# Side-chain substitutions in a nanobody against a Thermaceae protein

The target was a carboxypeptidase regulatory-like domain-containing protein from Thermaceae.

Target sequence: MRPMQALLALGILLTLGACGGGGGGGFSGTVTAPAGATVQGTVVLACFYLAATDSCDQDKSKTTSINTSGRSGNFSIEGLAAGDYVIVAQNEAQGLIGIYLDSQGNPAIVKPPRSGINIQLVQP

Starting nanobody sequence: QLQLVESGGGLVQAGGSLRLSCTASGSSFYMGWFRQGPGKEREFVAYILRISGITYYADSVKGRFTISRDNAKNTLYLQMNSLKSEDTAVYYCAAKGMFPDSQYVWGKGTRVTVSS

The two are predicted to dock like this:
């Protein structure tokens, strides 16, 4: 399917995807629960943020779960489309919620890939 | 300074429905409803997050109450169906930021009385 003459496309493997990676990227970081609570069962949402409607695109948004015990746990969400995201964490069983904040205390808007996304769960 | 004004409280028969509204003078990330019944501590009812629309309900109201909001109008709603006498309370609209030291801003409350 590649073109032409580039049969010498030894770079076919190089271009096969690893190099041409369209889309795909991820977020990683940690979630921390307040004293006396666990992160186990926390769901992290990478919300593909739609500024015009102040909402999440459900088709492009992804979740992952934290299954480790204790007050702190790591998460990783991969395979995200390019775009702007807001990152939210919810532990429904314990009534806890958190969001990744900028230095002003507003929801941070981030683009993948990005590591070091650290979220503190709080009791609403 | 953020201000919250509730409306929609009143007297309703058990099994009935009522819709509460809360108009905010500005936006806040976290908005919800609390209530305080006679002789009881103020208790959580429901919340909704501004951007994601994630909701959460107290077990006592799940399936009967629905929280929603209109971000363009800075207005929060609580649709209360299948009301019980135990739902009799003053209902408070509440808002806060997500910083650890954020404090709730409270409305003055609206009274809901459910008669049997």
């Amino acid at each position: 399917m590649r073109p032409m003459q580039a049969l010498l496309a030894l770079g076919i493997l190089l271009t096969l995807g690893a190099c041409g990676g369209g889309g795909g990227g991820g977020f990683s970081g940690t979630v921390t629960a307040p004293a006396g609570a666990t992160v186990q069962g926390t769901v992290v949402l990478a919300c593909f943020y739609l500024a015009a409607t102040d909402s999440c695109d459900q088709d492009k948004s992804k979740t992952t779960s934290i299954n480790t015990s204790g007050r702190s746990g790591n998460f990783s969400i991969e395979g995200l489309a390019a775009g702007d995201y807001v990152i939210v964490a919810q532990n429904e069983a314990q009534g806890l919620i958190g969001i990744y904040l900028d230095s002003q205390g507003n929801p941070a808007i981030v683009k993948p890939p990005r590591s070091g996304i650290n979220i503190q769960l709080v009791q609403p | 300074q953020l201000q919250l004004v509730e409306s929609g409280g009143g007297l309703v028969q058990a099994g009935g429905s009522l819709r509460l509204s809360c108009t905010a003078s500005g936006s806040s990330f976290y908005m919800g409803w609390f209530r305080q019944g006679p002789g009881k501590e103020r208790e959580f009812v429901a919340y909704i997050l501004r951007i994601s629309g994630i909701t959460y309900y107290a077990d006592s109201v799940k399936g009967r109450f629905t929280i929603s909001r209109d971000n363009a109008k800075n207005t929060l709603y609580l649709q209360m169906n299948s009301l019980k006498s135990e739902d009799t309370a003053v209902y408070y609209c509440a808002a806060k930021g997500m910083f650890p030291d954020s404090q709730y801003v409270w409305g003055k409350g609206t009274r809901v009385t459910v008669s049997s």

All structures and binding effects described here were computed, and none was measured.

## 1. Tyrosine 56 to valine

When binder tyrosine 56 was changed to valine, predicted binding got worse. The tyrosine had lain against target Glu92 and Gly95 and hydrogen-bonded to the Glu92 backbone. Valine, short and nonpolar, cannot make that bond, and the variant could not be placed reliably on the target.

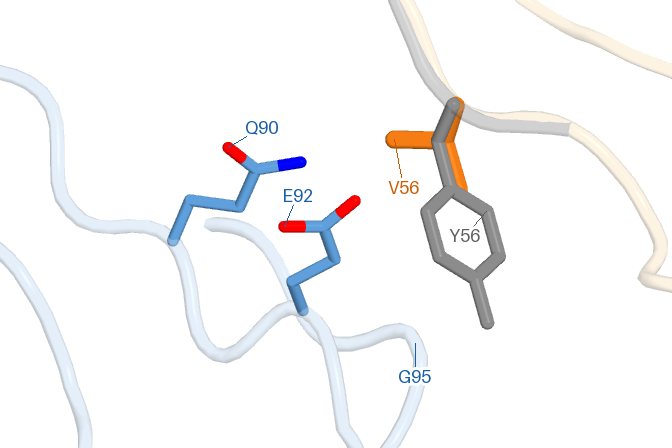
Tyrosine 56 (gray) to valine (orange), overlaid on the parent pose, with target Gln90, Glu92 and Gly95 (blue). Dashes in these pictures mark polar contacts in a single prediction; a bond that most other predictions lack is treated as absent in the text.

## 2. Serine 52 to alanine

Serine 52 to alanine was tried; modelled binding held steady. Serine had grazed target Leu45, Cys56 and Val88. Alanine made a backbone hydrogen bond to target Asp54, but binder Arg50 lost its salt bridge to that residue, so the effects may have cancelled.

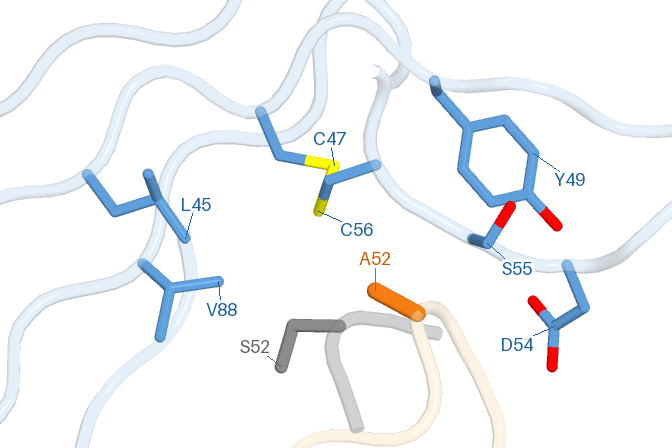
Serine 52 to alanine, with target Leu45, Asp54, Cys56 and Val88.

## 3. Phenylalanine 99 to leucine

The phenylalanine 99 to leucine variant showed essentially no change in predicted affinity. The ring had touched target Leu101, Gln104 and Gly105. Leucine kept only Gly105, while binder Ile51 gained target Val86. The ring's broader coverage apparently contributed little.

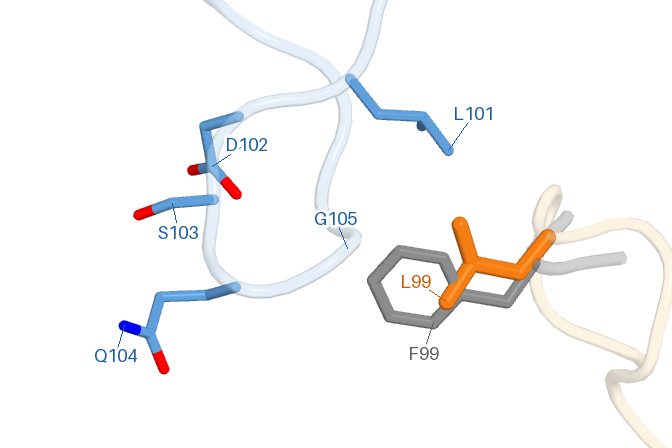
Phenylalanine 99 to leucine, with target Leu101, Gln104 and Gly105.

## 4. Tyrosine 47 to arginine

With tyrosine 47 changed to arginine, predicted binding weakened. Tyrosine had rested on target Ile97 and Pro124, whereas the variant found no dependable binding position. This nonpolar patch probably suited a ring better than a flexible, charged chain.

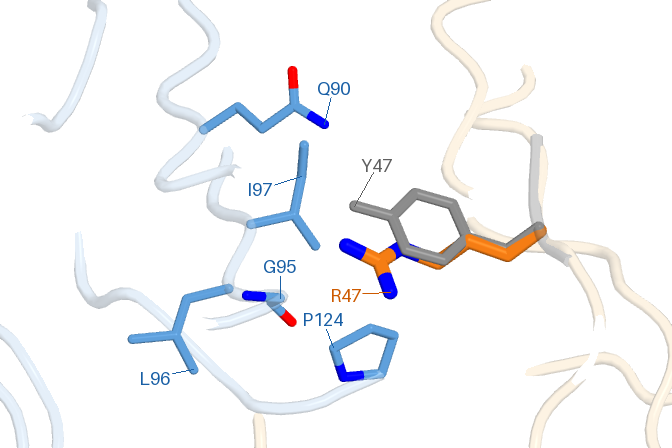
Tyrosine 47 to arginine, overlaid on the parent pose, with target Ile97 and Pro124.

## 5. Tyrosine 30 to glutamate

Tyrosine 30 to glutamate was tried; computed binding dropped. Tyrosine had contacted target Pro124, and the variant's placement was uncertain. A carboxylate is costly to strip of water, which may have mattered beside this nonpolar residue.

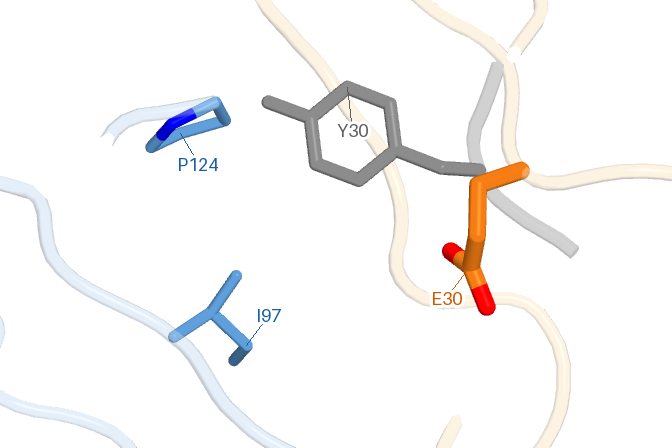
Tyrosine 30 to glutamate, overlaid on the parent pose, with target Ile97 and Pro124.

## 6. Tyrosine 56 to glutamine

The tyrosine 56 to glutamine variant had about the same predicted affinity as the parent sequence. Glutamine gave up the packing against target Glu92 and Gly95 but preserved the hydrogen bond to the Glu92 backbone. Polarity seemed to matter more here than the ring.

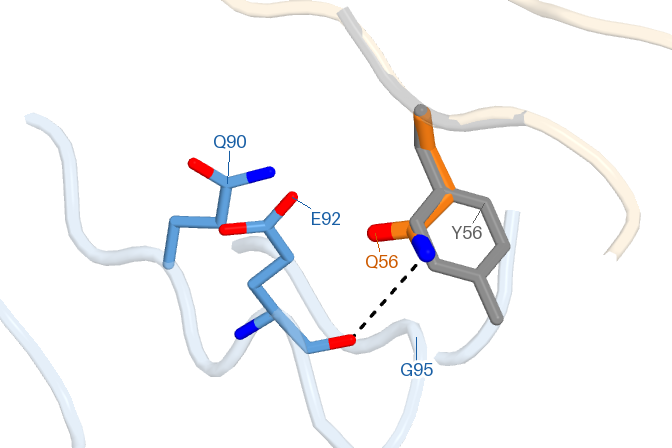
Tyrosine 56 to glutamine, the parent overlaid on the new pose, with target Glu92 and Gly95.

## 7. Serine 52 to phenylalanine

When it came to serine 52 to phenylalanine, predicted binding got worse. Serine had fitted beside target Leu45, Cys56 and Val88, and the variant yielded no trustworthy complex. There was probably too little room for a ring.

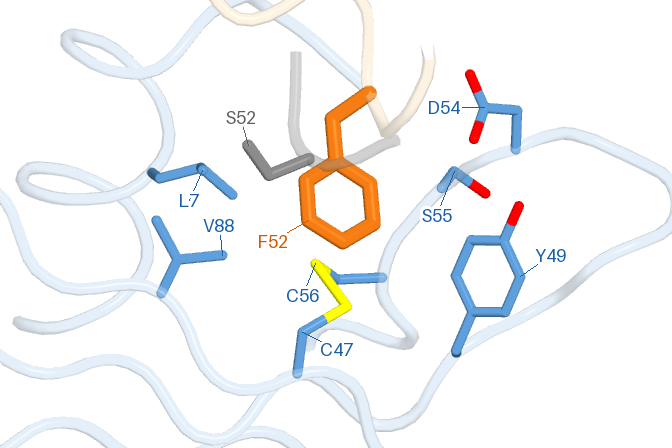
Serine 52 to phenylalanine, with target Cys47, Asp54, Cys56 and Val88.

## 8. Phenylalanine 99 to arginine

Phenylalanine 99 to arginine was tried; modelled binding rose. Arginine kept contact with target Gly105 but lost Leu101 and Gln104, so packing did not explain the gain. A cationic hydrogen-bond donor may have better suited this largely polar target loop, which includes Asp102. The variant replaced the starting design as the parent sequence.

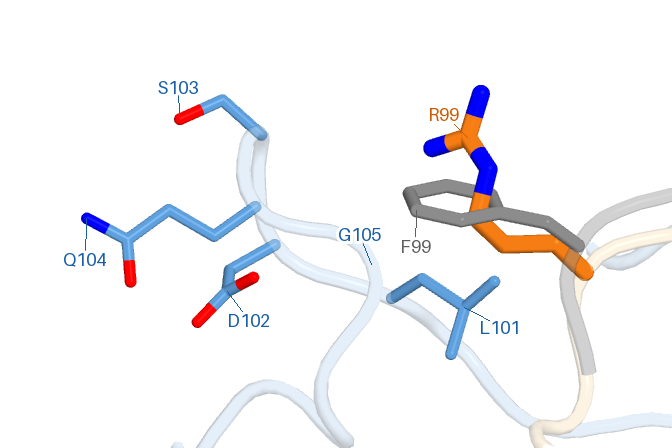
Phenylalanine 99 to arginine, with target Leu101 through Gly105.

## 9. Lysine 96 to arginine

The lysine 96 to arginine variant showed a large gain in predicted affinity. Lysine had made no persistent contact, while arginine brushed Val122, Gln123 and Pro124 at the end of the target chain. With charge unchanged, the broad, flat guanidinium group may have fitted better, although such light contacts hardly explained the size of the effect. The substitution was kept.

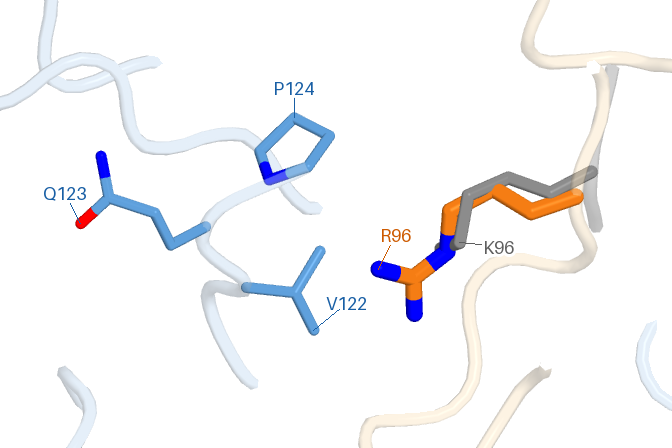
Lysine 96 to arginine, with target Val122, Gln123 and Pro124.

## 10. Phenylalanine 29 to aspartate

With phenylalanine 29 changed to aspartate, predicted binding improved. Aspartate stayed against target Pro107 but released target Ile99, which binder Leu49 took up. Binder Tyr47 gained a hydrogen bond to target Gln90, though binder Arg50 stopped packing against target Asp54. Removing the ring may have let the interface settle differently. The substitution was carried forward.

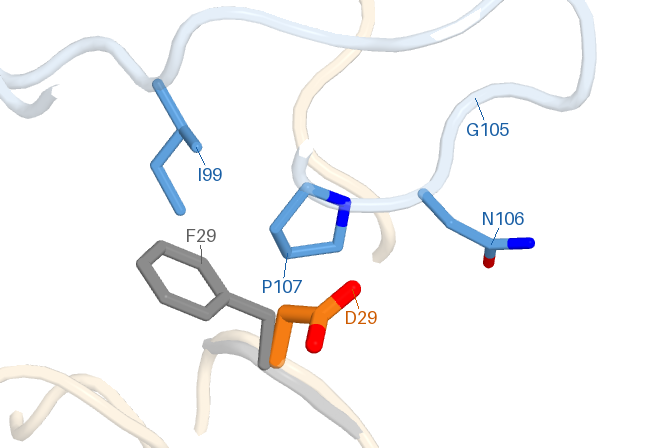
Phenylalanine 29 to aspartate, with target Ile99 and Pro107.

## 11. Arginine 99 to proline

Arginine 99 to proline was tried; computed binding fell. In the parent sequence, arginine by now hydrogen-bonded to the backbone of target Ser103 besides touching Gly105. Proline touched target Leu101 and Gly105 but had no donor for that bond, a likely reason for the decline.

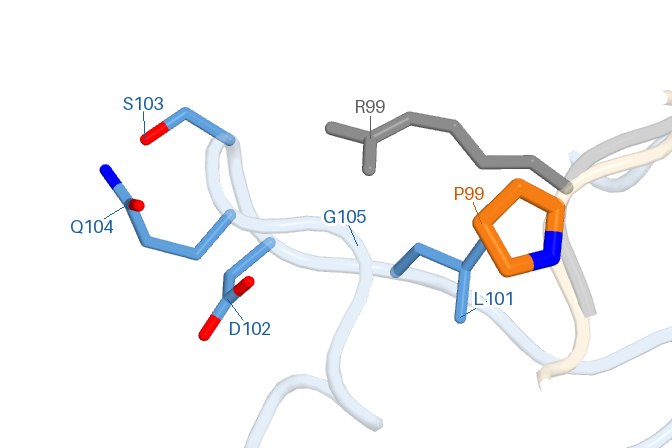
Arginine 99 to proline, with target Leu101, Ser103 and Gly105.

## 12. Tyrosine 30 to serine

The tyrosine 30 to serine variant showed no appreciable change in predicted affinity. Serine lost target Pro124 and found no lasting partner, and binder Met98 lost target Leu101. The ring thus appeared dispensable, suggesting that glutamate's earlier penalty came from its charge.

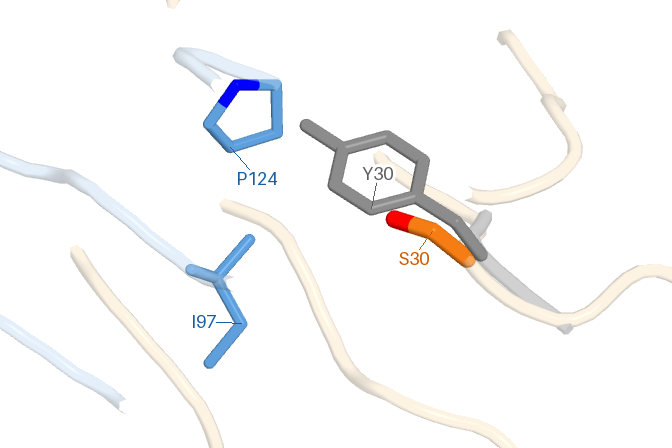
Tyrosine 30 to serine, with target Ile97 and Pro124.

## 13. Tyrosine 56 to asparagine

When tyrosine 56 was changed to asparagine, predicted binding stayed about where it was. Packing against target Glu92 and Gly95 gave way to glancing contacts with those residues and Gln90. As with glutamine, a polar amide was tolerated where valine had not been.

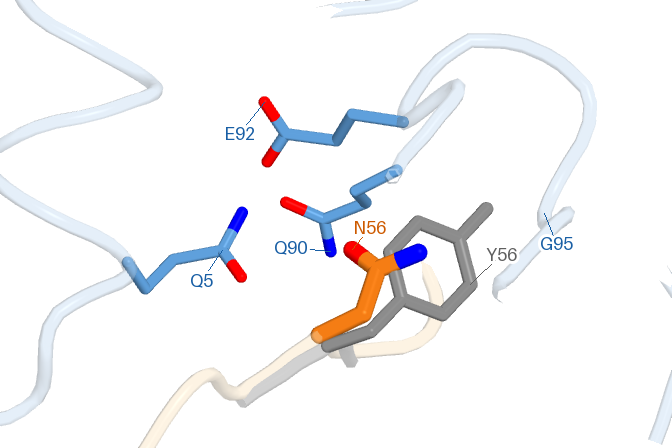
Tyrosine 56 to asparagine, with target Gln90, Glu92 and Gly95.

## 14. Tyrosine 30 to phenylalanine

Tyrosine 30 to phenylalanine was tried; modelled binding held level. Both rings lay against target Pro124, so the hydroxyl seemed to add little. The parent sequence retained tyrosine.

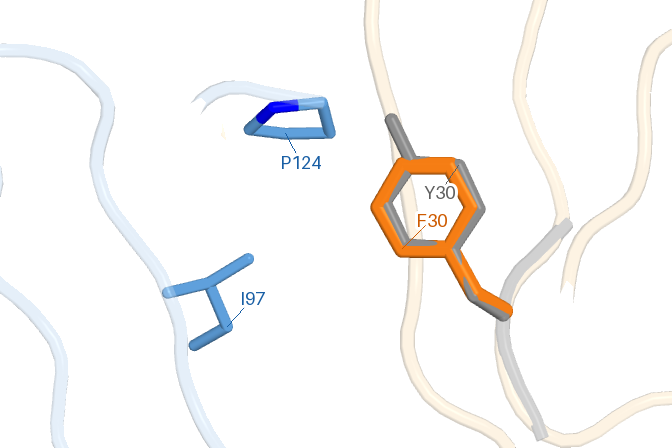
Tyrosine 30 to phenylalanine, with target Ile97 and Pro124.

## 15. Serine 52 to alanine

The serine 52 to alanine variant, now built on a parent sequence carrying Asp29, Arg96 and Arg99, gained predicted affinity. Serine's faint contacts around target Cys56 and Val88 gave way to a hydrogen bond between the backbones of alanine and target Asp54. Binder Arg50 packed against Asp54 again and hydrogen-bonded to target Tyr49, and binder Asn71 also bonded to Asp54. Binder Tyr30 and Ile51 lost target Pro124 and Ser55, respectively.

In trial 2 this substitution had been neutral and had cost the Arg50 salt bridge. Here the bridge survived, which may explain the difference. Alanine was kept.

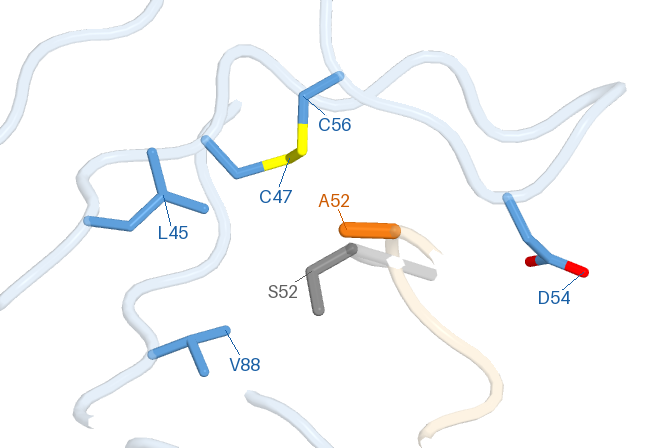
Serine 52 to alanine, with target Leu45, Cys47, Asp54, Cys56 and Val88.

## 16. Arginine 99 to lysine

With arginine 99 changed to lysine, predicted binding worsened. Lysine preserved the charge and the contact with target Gly105, but not the hydrogen bond to the target's Ser103 backbone. Binder Arg50 also lost its bond to target Tyr49. Positive charge alone was apparently insufficient.

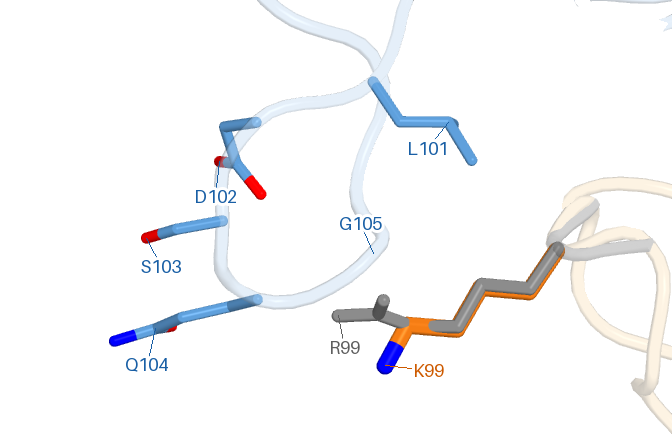
Arginine 99 to lysine, with target Asp102, Ser103 and Gly105.

## 17. Isoleucine 51 to valine

Isoleucine 51 to valine was tried; computed binding dropped sharply. Both residues touched target Tyr49, Val86 and Pro107, though valine, one carbon smaller, may have filled the site less snugly. Binder Arg50 lost its packing against target Asp54, but that loss had accompanied a gain in trial 10, so the contacts left the steep fall largely unexplained.

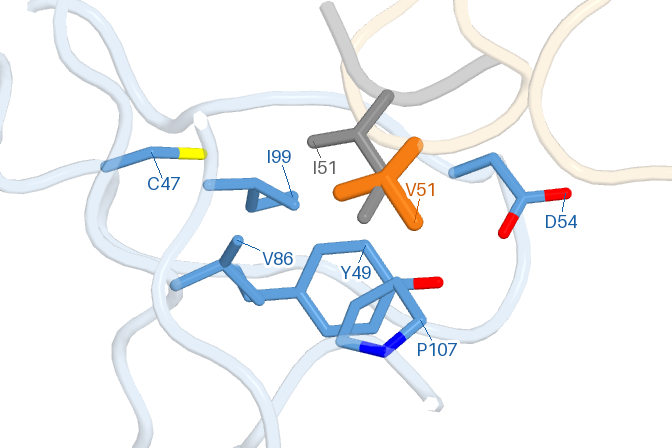
Isoleucine 51 to valine, with target Tyr49, Val86 and Pro107.

## What the target wants from a binder

The best design came from trial 15 and was predicted to bind far better than the start. It combined phenylalanine 29 to aspartate, serine 52 to alanine, lysine 96 to arginine and phenylalanine 99 to arginine.

Final sequence: QLQLVESGGGLVQAGGSLRLSCTASGSSDYMGWFRQGPGKEREFVAYILRIAGITYYADSVKGRFTISRDNAKNTLYLQMNSLKSEDTAVYYCAARGMRPDSQYVWGKGTRVTVSS

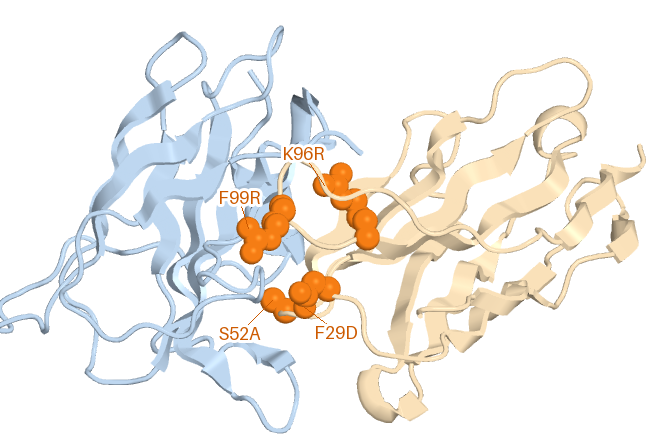
The final complex, with the target pale blue, the binder pale orange and the substituted side chains as orange spheres.

The predictions favored nonpolar packing across the target's strands, with binder Tyr47 on target Ile97 and binder Ile51 against target Tyr49 and Val86. Binder Leu49 and Met98, never varied, covered target Ile97 and Ile99.

Around this core, they favored arginine over lysine at binder positions 96 and 99, facing the target's chain end and Ser103 loop. They preferred aspartate to phenylalanine at 29 and, with those three substitutions present, alanine at 52, which joined binder Arg50 and Asn71 around target Asp54. Binder position 30 accepted neutral residues of different sizes, and 56 accepted tyrosine or an amide.

The binder residues to avoid, by these predictions, were glutamate at 30, arginine at 47, phenylalanine at 52, valine at 56, proline or lysine in place of Arg99, and above all valine at 51.